Substitutions in a minibinder against an Arthrobacter DUF1990 domain-containing protein

Target sequence: MTYPDAGFTDRPYPQTLEGGWPEGYRLVLRSVRLDVPDPAAAFLRLADGILSWGLHRESGLRVAADTPRAAAGVEMASGVGVGPLRWQAPCRVLWSAEPVLDGGVPVPGQRAGFGYGTLRGHPEAGEEGFYAELTSDGQLFFRVAAYSRPANWFVAAGGPANRWTQEMITRRYFRTARRLAVGGQQPPSGG

Starting binder, 65 residues: MTEKEKKEWLAVLDFLRSQRGAPLSGEDRKMFDKNLAFLEAMEKVAFSEGFDEDNFDEFLNLYNQ

The two are predicted to dock like this:
Amino acid sequence: MTYPDAGFTDRPYPQTLEGGWPEGYRLVLRSVRLDVPDPAAAFLRLADGILSWGLHRESGLRVAADTPRAAAGVEMASGVGVGPLRWQAPCRVLWSAEPVLDGGVPVPGQRAGFGYGTLRGHPEAGEEGFYAELTSDGQLFFRVAAYSRPANWFVAAGGPANRWTQEMITRRYFRTARRLAVGGQQPPSGG
Amino acid sequence: MTEKEKKEWLAVLDFLRSQRGAPLSGEDRKMFDKNLAFLEAMEKVAFSEGFDEDNFDEFLNLYNQ
């Protein structure tokens, strides 16, 4: 890892709001409630989209990974490409959570998704986590928690442009998450 | 984008272009070159006529064809 304080995205909500984030990083904490007719079914669709790299790919990122799904220890490269210019920056998945089912139905009070941290060669140093949460009272949320800093002076010098780009991509993650949750197909049977 | 954001983008590009000759090691040289090229490509997206922050992915997909 290119940063010393790994794993801070692997914390339950609302504890992510209580602070304790590493100092010297730009922090992104965003959450939206997804108002859908069947939150449990939508949770499964969203979780599958997140864990299968679908959230990133449908948000316009290219993802090169050794596995079809995120799992702790998986190395991957992701990033925005423009025409023939591709910058896929190396990362490793730090944590993942698959949906937990009881009798084919998702257990309320859980989250599912993954977080990754940056490796050598990445223009940023930090961590980003993406997950669906099905609350104990049956509400569905999509949440992003991230902290990062530039890896060097010339990435830092690109700061305003890089922050703008990160903001546009983050807006895309939330639009994609809503689209994945709504879906056009039933999720596979969980049982 | 606001006019302030556009000016910041152009200032960033002008500065980084002025730094092409910086003495960088092989890996830092590669990263510098990629970073500058990426920002130049993103400028084309961000400054496109009709671009809206709400249709960013549509414009990005157009440029990736």

The binder's three helices cover a largely hydrophobic site. On the target, it comprises a loop from V80 to W87 and a helical stretch running from W153 and F154, past W164, to the basic residues R171, R172 and R175. All structures and binding effects here are computed predictions, not laboratory measurements.

1. E49P changes a binder loop residue with no lasting target contact. The predicted interface is plausibly as stable as before, and the starting design remains the running best. The proline also stays clear of the target, which may explain the tolerance.

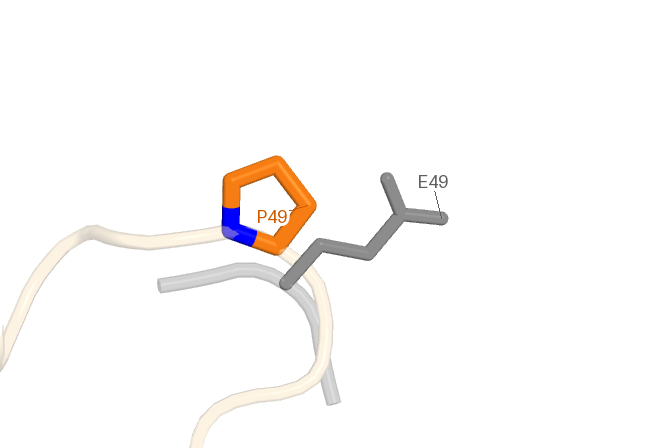
Binder substitution E49P, with the old side chain gray and the new one orange; target residues, blue in close-ups, are too distant to appear here. Dashes in these pictures mark polar contacts in a single prediction; only those that persist from model to model count as bonds in the text.

2. F56T replaces a ring in binder helix 3 that rests on target M168. In this mutant, the modelled interaction is about preserved, and the substitution is not kept. Threonine touches and hydrogen-bonds to target R172, perhaps offsetting the target loop contacts that binder L60 and Y63 lose.

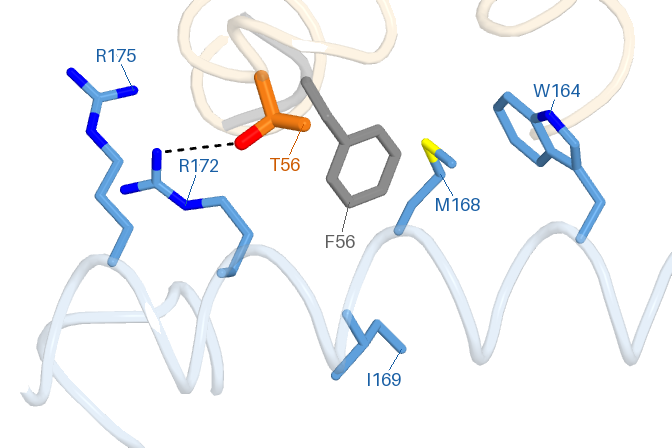
F56T, with target W164, M168, I169, R172 and R175.

3. N64Y alters a residue near the binder's C-terminus that touches target V82 and hydrogen-bonds to the backbone of G81, V82 and G83. Per the model, it probably leaves affinity about unchanged, so N64 stays. Tyrosine gives up those bonds and lies against target R62, apparently an even trade.

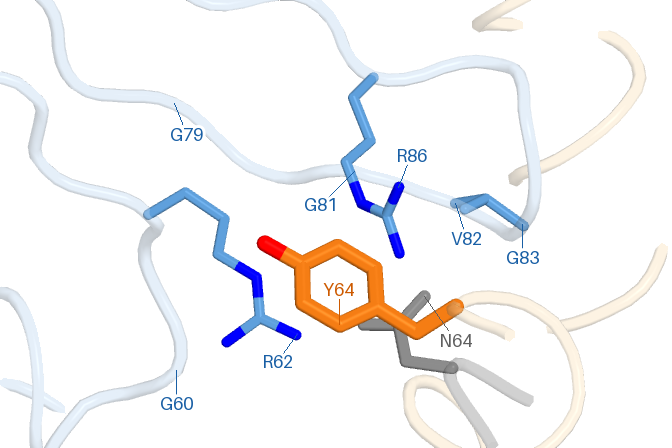
N64Y, with target R62, G81, V82 and G83.

4. L39Y enlarges a binder helix 2 residue that only grazes target G158, A161 and N162. The computed interface is plausibly no more or less stable, and L39 is retained. Tyrosine meets target A161 and hydrogen-bonds to N162, but losses elsewhere, including binder A46 against target W164, may cancel the gain.

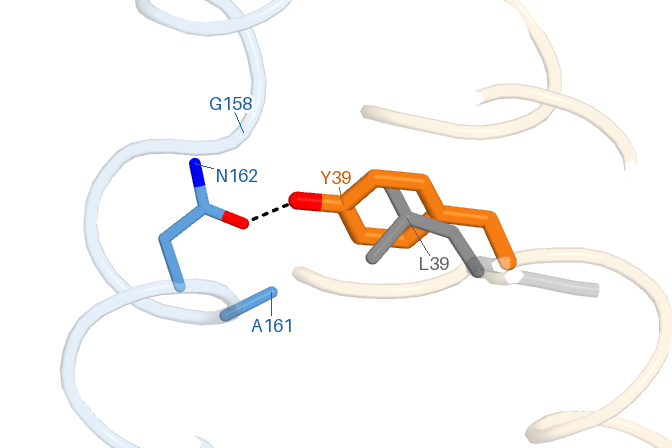
L39Y, with target G158, A161 and N162.

5. F51N replaces a binder loop residue that leans on target W164. The predicted interaction is strengthened, and this mutant becomes the running best. Asparagine makes no persistent contact itself, but neighboring binder D52 now touches and hydrogen-bonds to target W164. Removing the ring may let the start of helix 3 settle against that tryptophan.

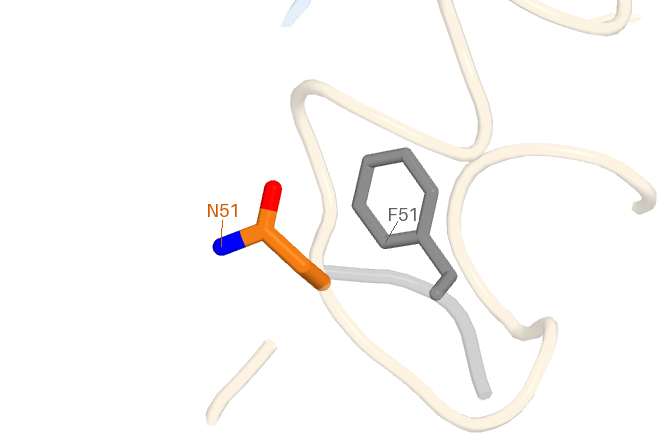
F51N, with the old binder overlaid on the new pose and no target residue near enough to draw.

6. D28I changes a binder helix 2 residue that brushes target F154. Per the model, it probably lowers affinity sharply, and it is dropped. Isoleucine finds no lasting partner, while binder F15 and L16 lose their contacts with target W153, F154 and A157. The cost seems indirect, through a disturbed helix 1.

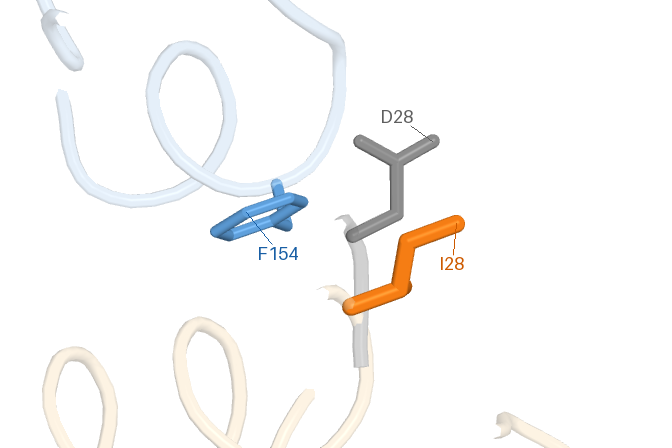
D28I, with target F154.

7. N35Q lengthens a binder helix 2 amide that touches target W87 and hydrogen-bonds to the backbone of F154. The modelled interface is plausibly more stable, making F51N+N35Q the running best. Glutamine keeps both contacts and also packs against F154, while binder A22 and L24 reach target W153. The extra methylene likely improves the fit among these aromatics without sacrificing the hydrogen bond.

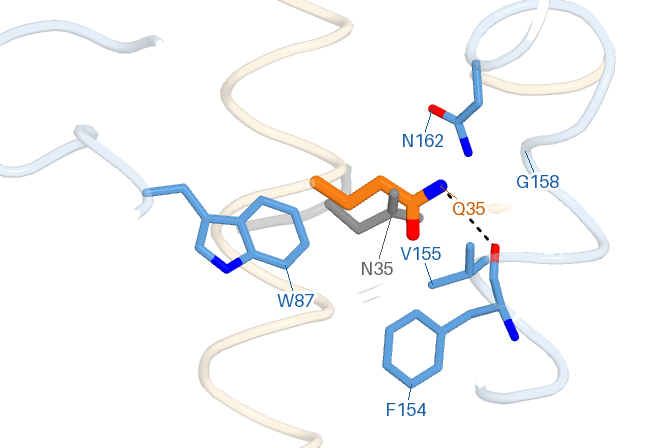
N35Q, with target W87, F154, V155, G158 and N162.

8. E53Y replaces a binder helix 3 glutamate that lies against target R171 and forms salt bridges with R171 and R175. In this mutant, the predicted interaction is weakened, so E53 stays. Tyrosine contacts target R171, R172 and R175 but carries no charge, and binder D57 also loses its bridge to R175. Packing seems a poor replacement for charge pairing here.

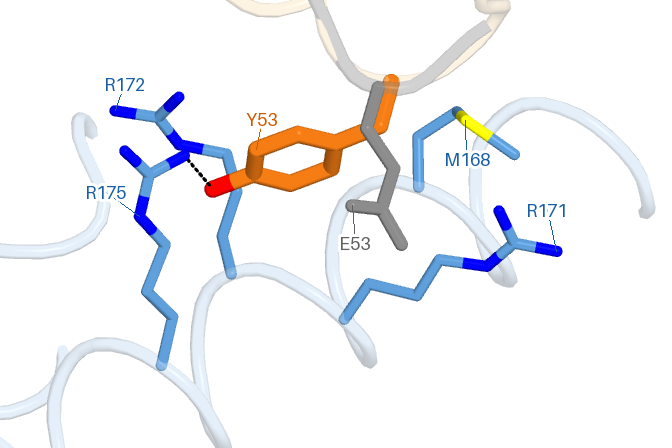
E53Y, with target M168, R171, R172 and R175.

9. K34Q neutralizes a binder helix 2 residue that touches target W87 and hydrogen-bonds to the backbone of R86. Per the model, it probably does little to affinity, and it is not carried forward. Glutamine keeps both contacts and adds packing against target L85 and R86, suggesting that the positive charge is dispensable.

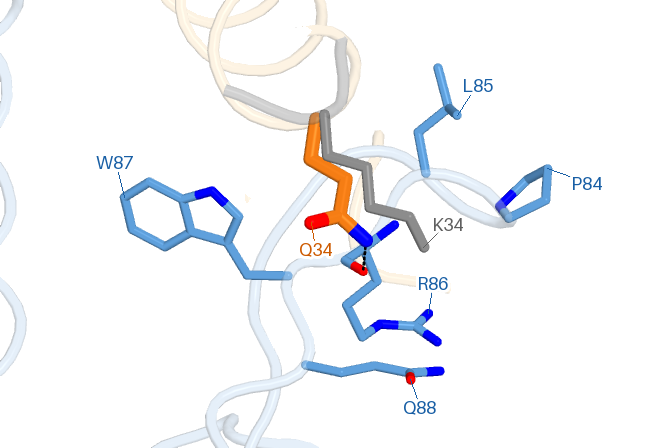
K34Q, with target L85, R86 and W87.

10. F56I revisits the binder helix 3 ring, which in the running best sits among target W164, T165, M168, I169 and R172. The computed interface is plausibly far less stable, and the mutant is set aside. Isoleucine reaches only M168, so the smaller, branched side chain probably underfills the space. Threonine is tolerated in the starting design, but there the ring has only M168 to lose.

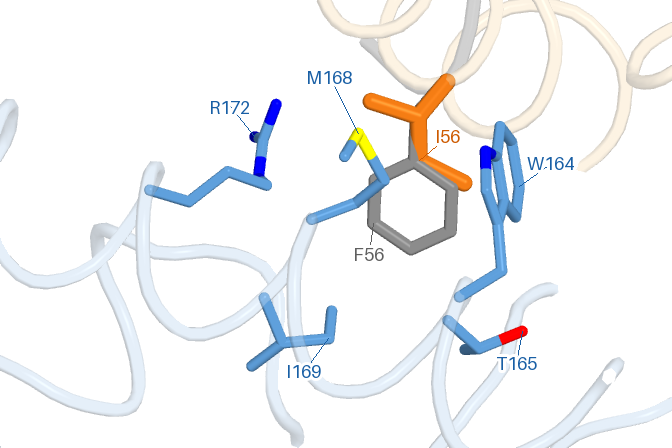
F56I, with target W164, T165, M168, I169 and R172.

11. F56W enlarges the same binder ring amid the same target residues. In this mutant, the modelled interaction is greatly weakened, and F56 remains. Tryptophan keeps the contacts except target R172, while binder L60 leaves target V80 and binder L24 leaves target W153. Together with isoleucine, this suggests a space that now fits phenylalanine closely.

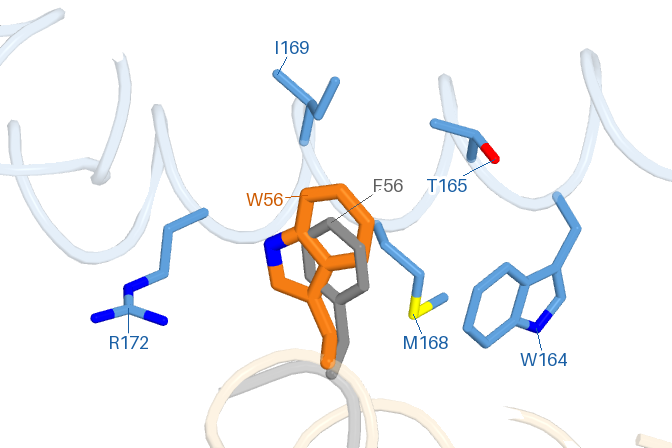
F56W, with target W164, T165, M168, I169 and R172.

12. A37S adds a hydroxyl to a binder helix 2 residue in glancing contact with target L85. Per the model, it probably lowers affinity greatly, and it is discarded. Serine still only skims L85, and binder K34 loses its hydrogen bond to the backbone of target R86. Serine's lower helix propensity may contribute, but the contacts hardly explain so large a drop.

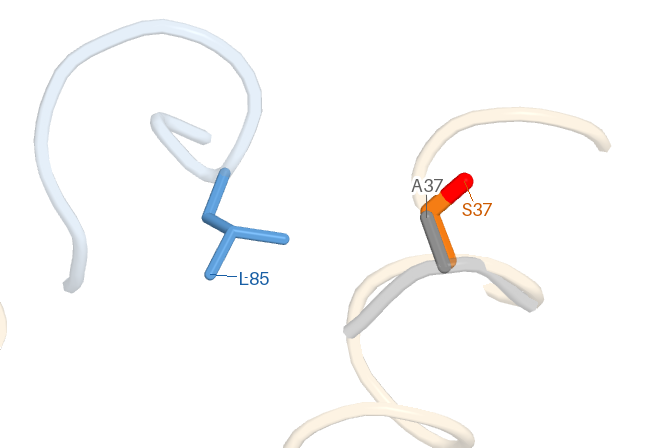
A37S, with target L85.

13. D57E extends a binder helix 3 acid that forms salt bridges with target R172 and R175. The predicted interface is plausibly more stable, and F51N+N35Q+D57E becomes the running best. Glutamate bridges only R172, but binder F59 now meets target G81, and binder Y63 regains a backbone hydrogen bond with target G83. The longer, more helix-friendly side chain may seat helix 3 better against that loop.

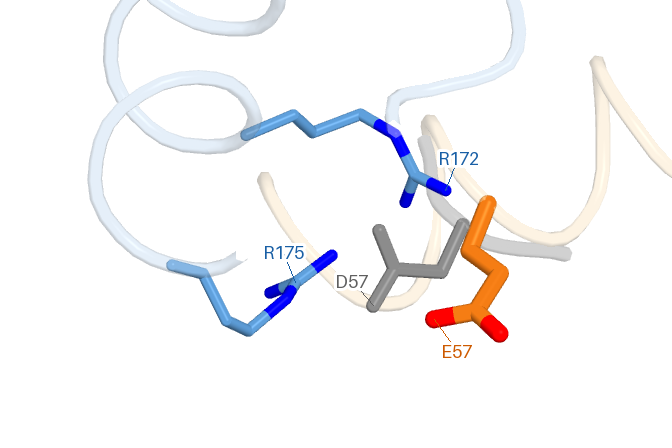
D57E, with target R172 and R175.

14. Y63V replaces a binder helix 3 residue that rests on target V82 and shares a backbone hydrogen bond with G83. In this mutant, the computed interaction is much weakened, so Y63 is kept. Valine touches target V80, G81 and L85, and its backbone bond moves to V82. This shifted pairing may be the cost, as binder F59 and N64 also lose contacts with the loop.

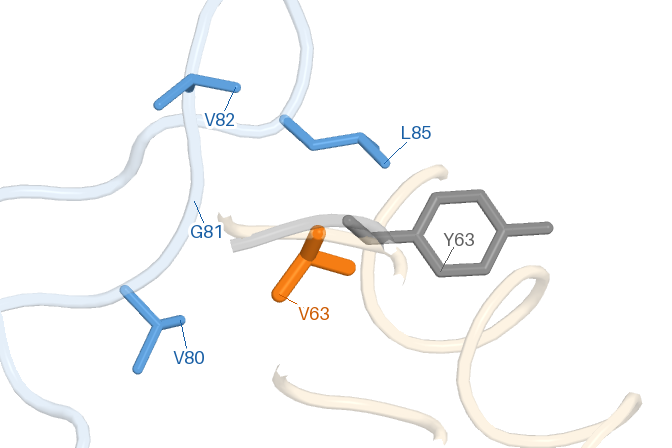
Y63V, with target V80, G81, V82 and L85.

15. D33F puts a ring at a binder helix 2 position with no persistent target contact. Per the model, it probably cuts affinity steeply, and the running best is unchanged. Phenylalanine finds no partner either, while binder Q35 loses its hydrogen bond to the backbone of target F154 and bonds to target N162 instead. A shift in helix 2 could be responsible.

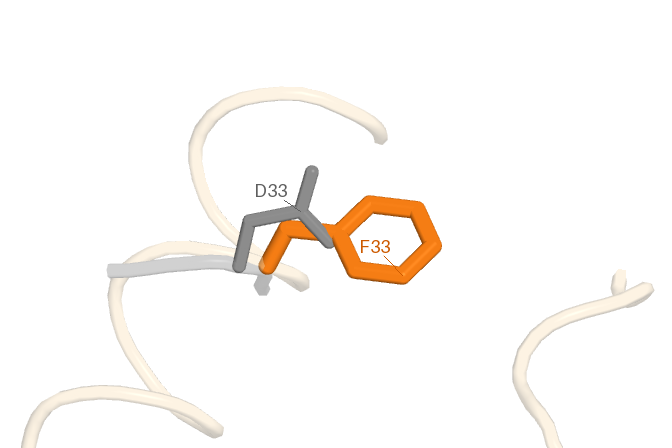
D33F, with no target residue near enough to draw.

16. V12T introduces a hydroxyl where binder helix 1 lies against target A157, G158 and P160. The modelled interface is plausibly far less stable, and V12 stays. Threonine keeps G158 and hydrogen-bonds to the backbone of A157, but loses P160, and binder Q35 loses its bond to target F154. Since the two side chains are similar in shape, this patch likely prefers a nonpolar partner.

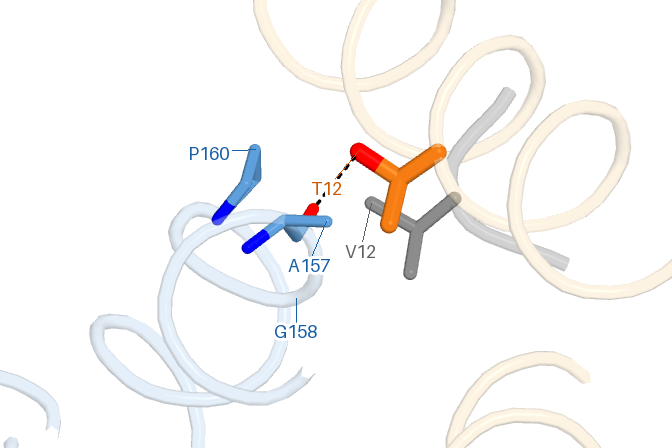
V12T, with target A157, G158 and P160.

The best design overall is F51N+N35Q+D57E. It is predicted to bind far better than the starting design, and its interface is modelled with confidence.

Final binder: MTEKEKKEWLAVLDFLRSQRGAPLSGEDRKMFDKQLAFLEAMEKVAFSEGNDEDNFEEFLNLYNQ

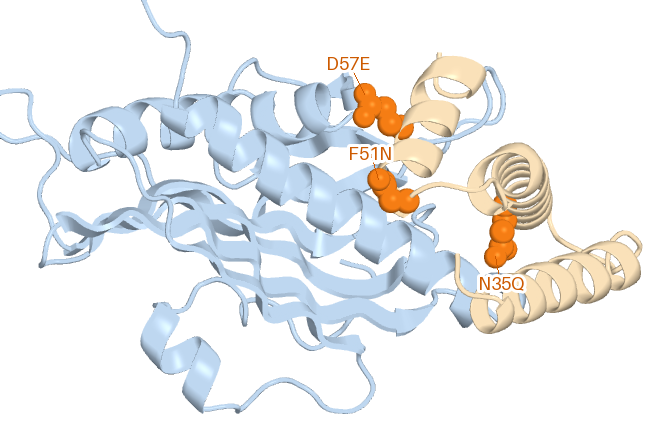
The final complex, with the target pale blue, the binder pale orange and the side chains of F51N+N35Q+D57E as orange spheres.

The predictions favor a binder that covers the target's hydrophobic surface with closely fitted side chains. In helix 1, that means nonpolar V12 against target A157, G158 and P160, with binder W9, F15 and L16 covering target W164, W153 and F154. In helix 2, binder M31 and Q35 span target W87 and F154, with glutamine supplying both packing and a backbone hydrogen bond.

Around helix 3, they favor asparagine over phenylalanine at binder position 51, with D52 engaging target W164, and phenylalanine at 56. Glutamates at binder positions 53 and 57 suit the target's arginines, and tyrosine at 63 suits the loop at target V82 and G83. Binder positions 34, 39, 49 and 64 tolerate the substitutions tried.

The predictions disfavor resizing binder F56 once it is fully packed, removing the charge at 53, adding hydroxyls at 12 or 37, and placing valine at 63. They also disfavor hydrophobic replacements for binder D28 and D33, which seem to matter despite little or no direct contact with the target.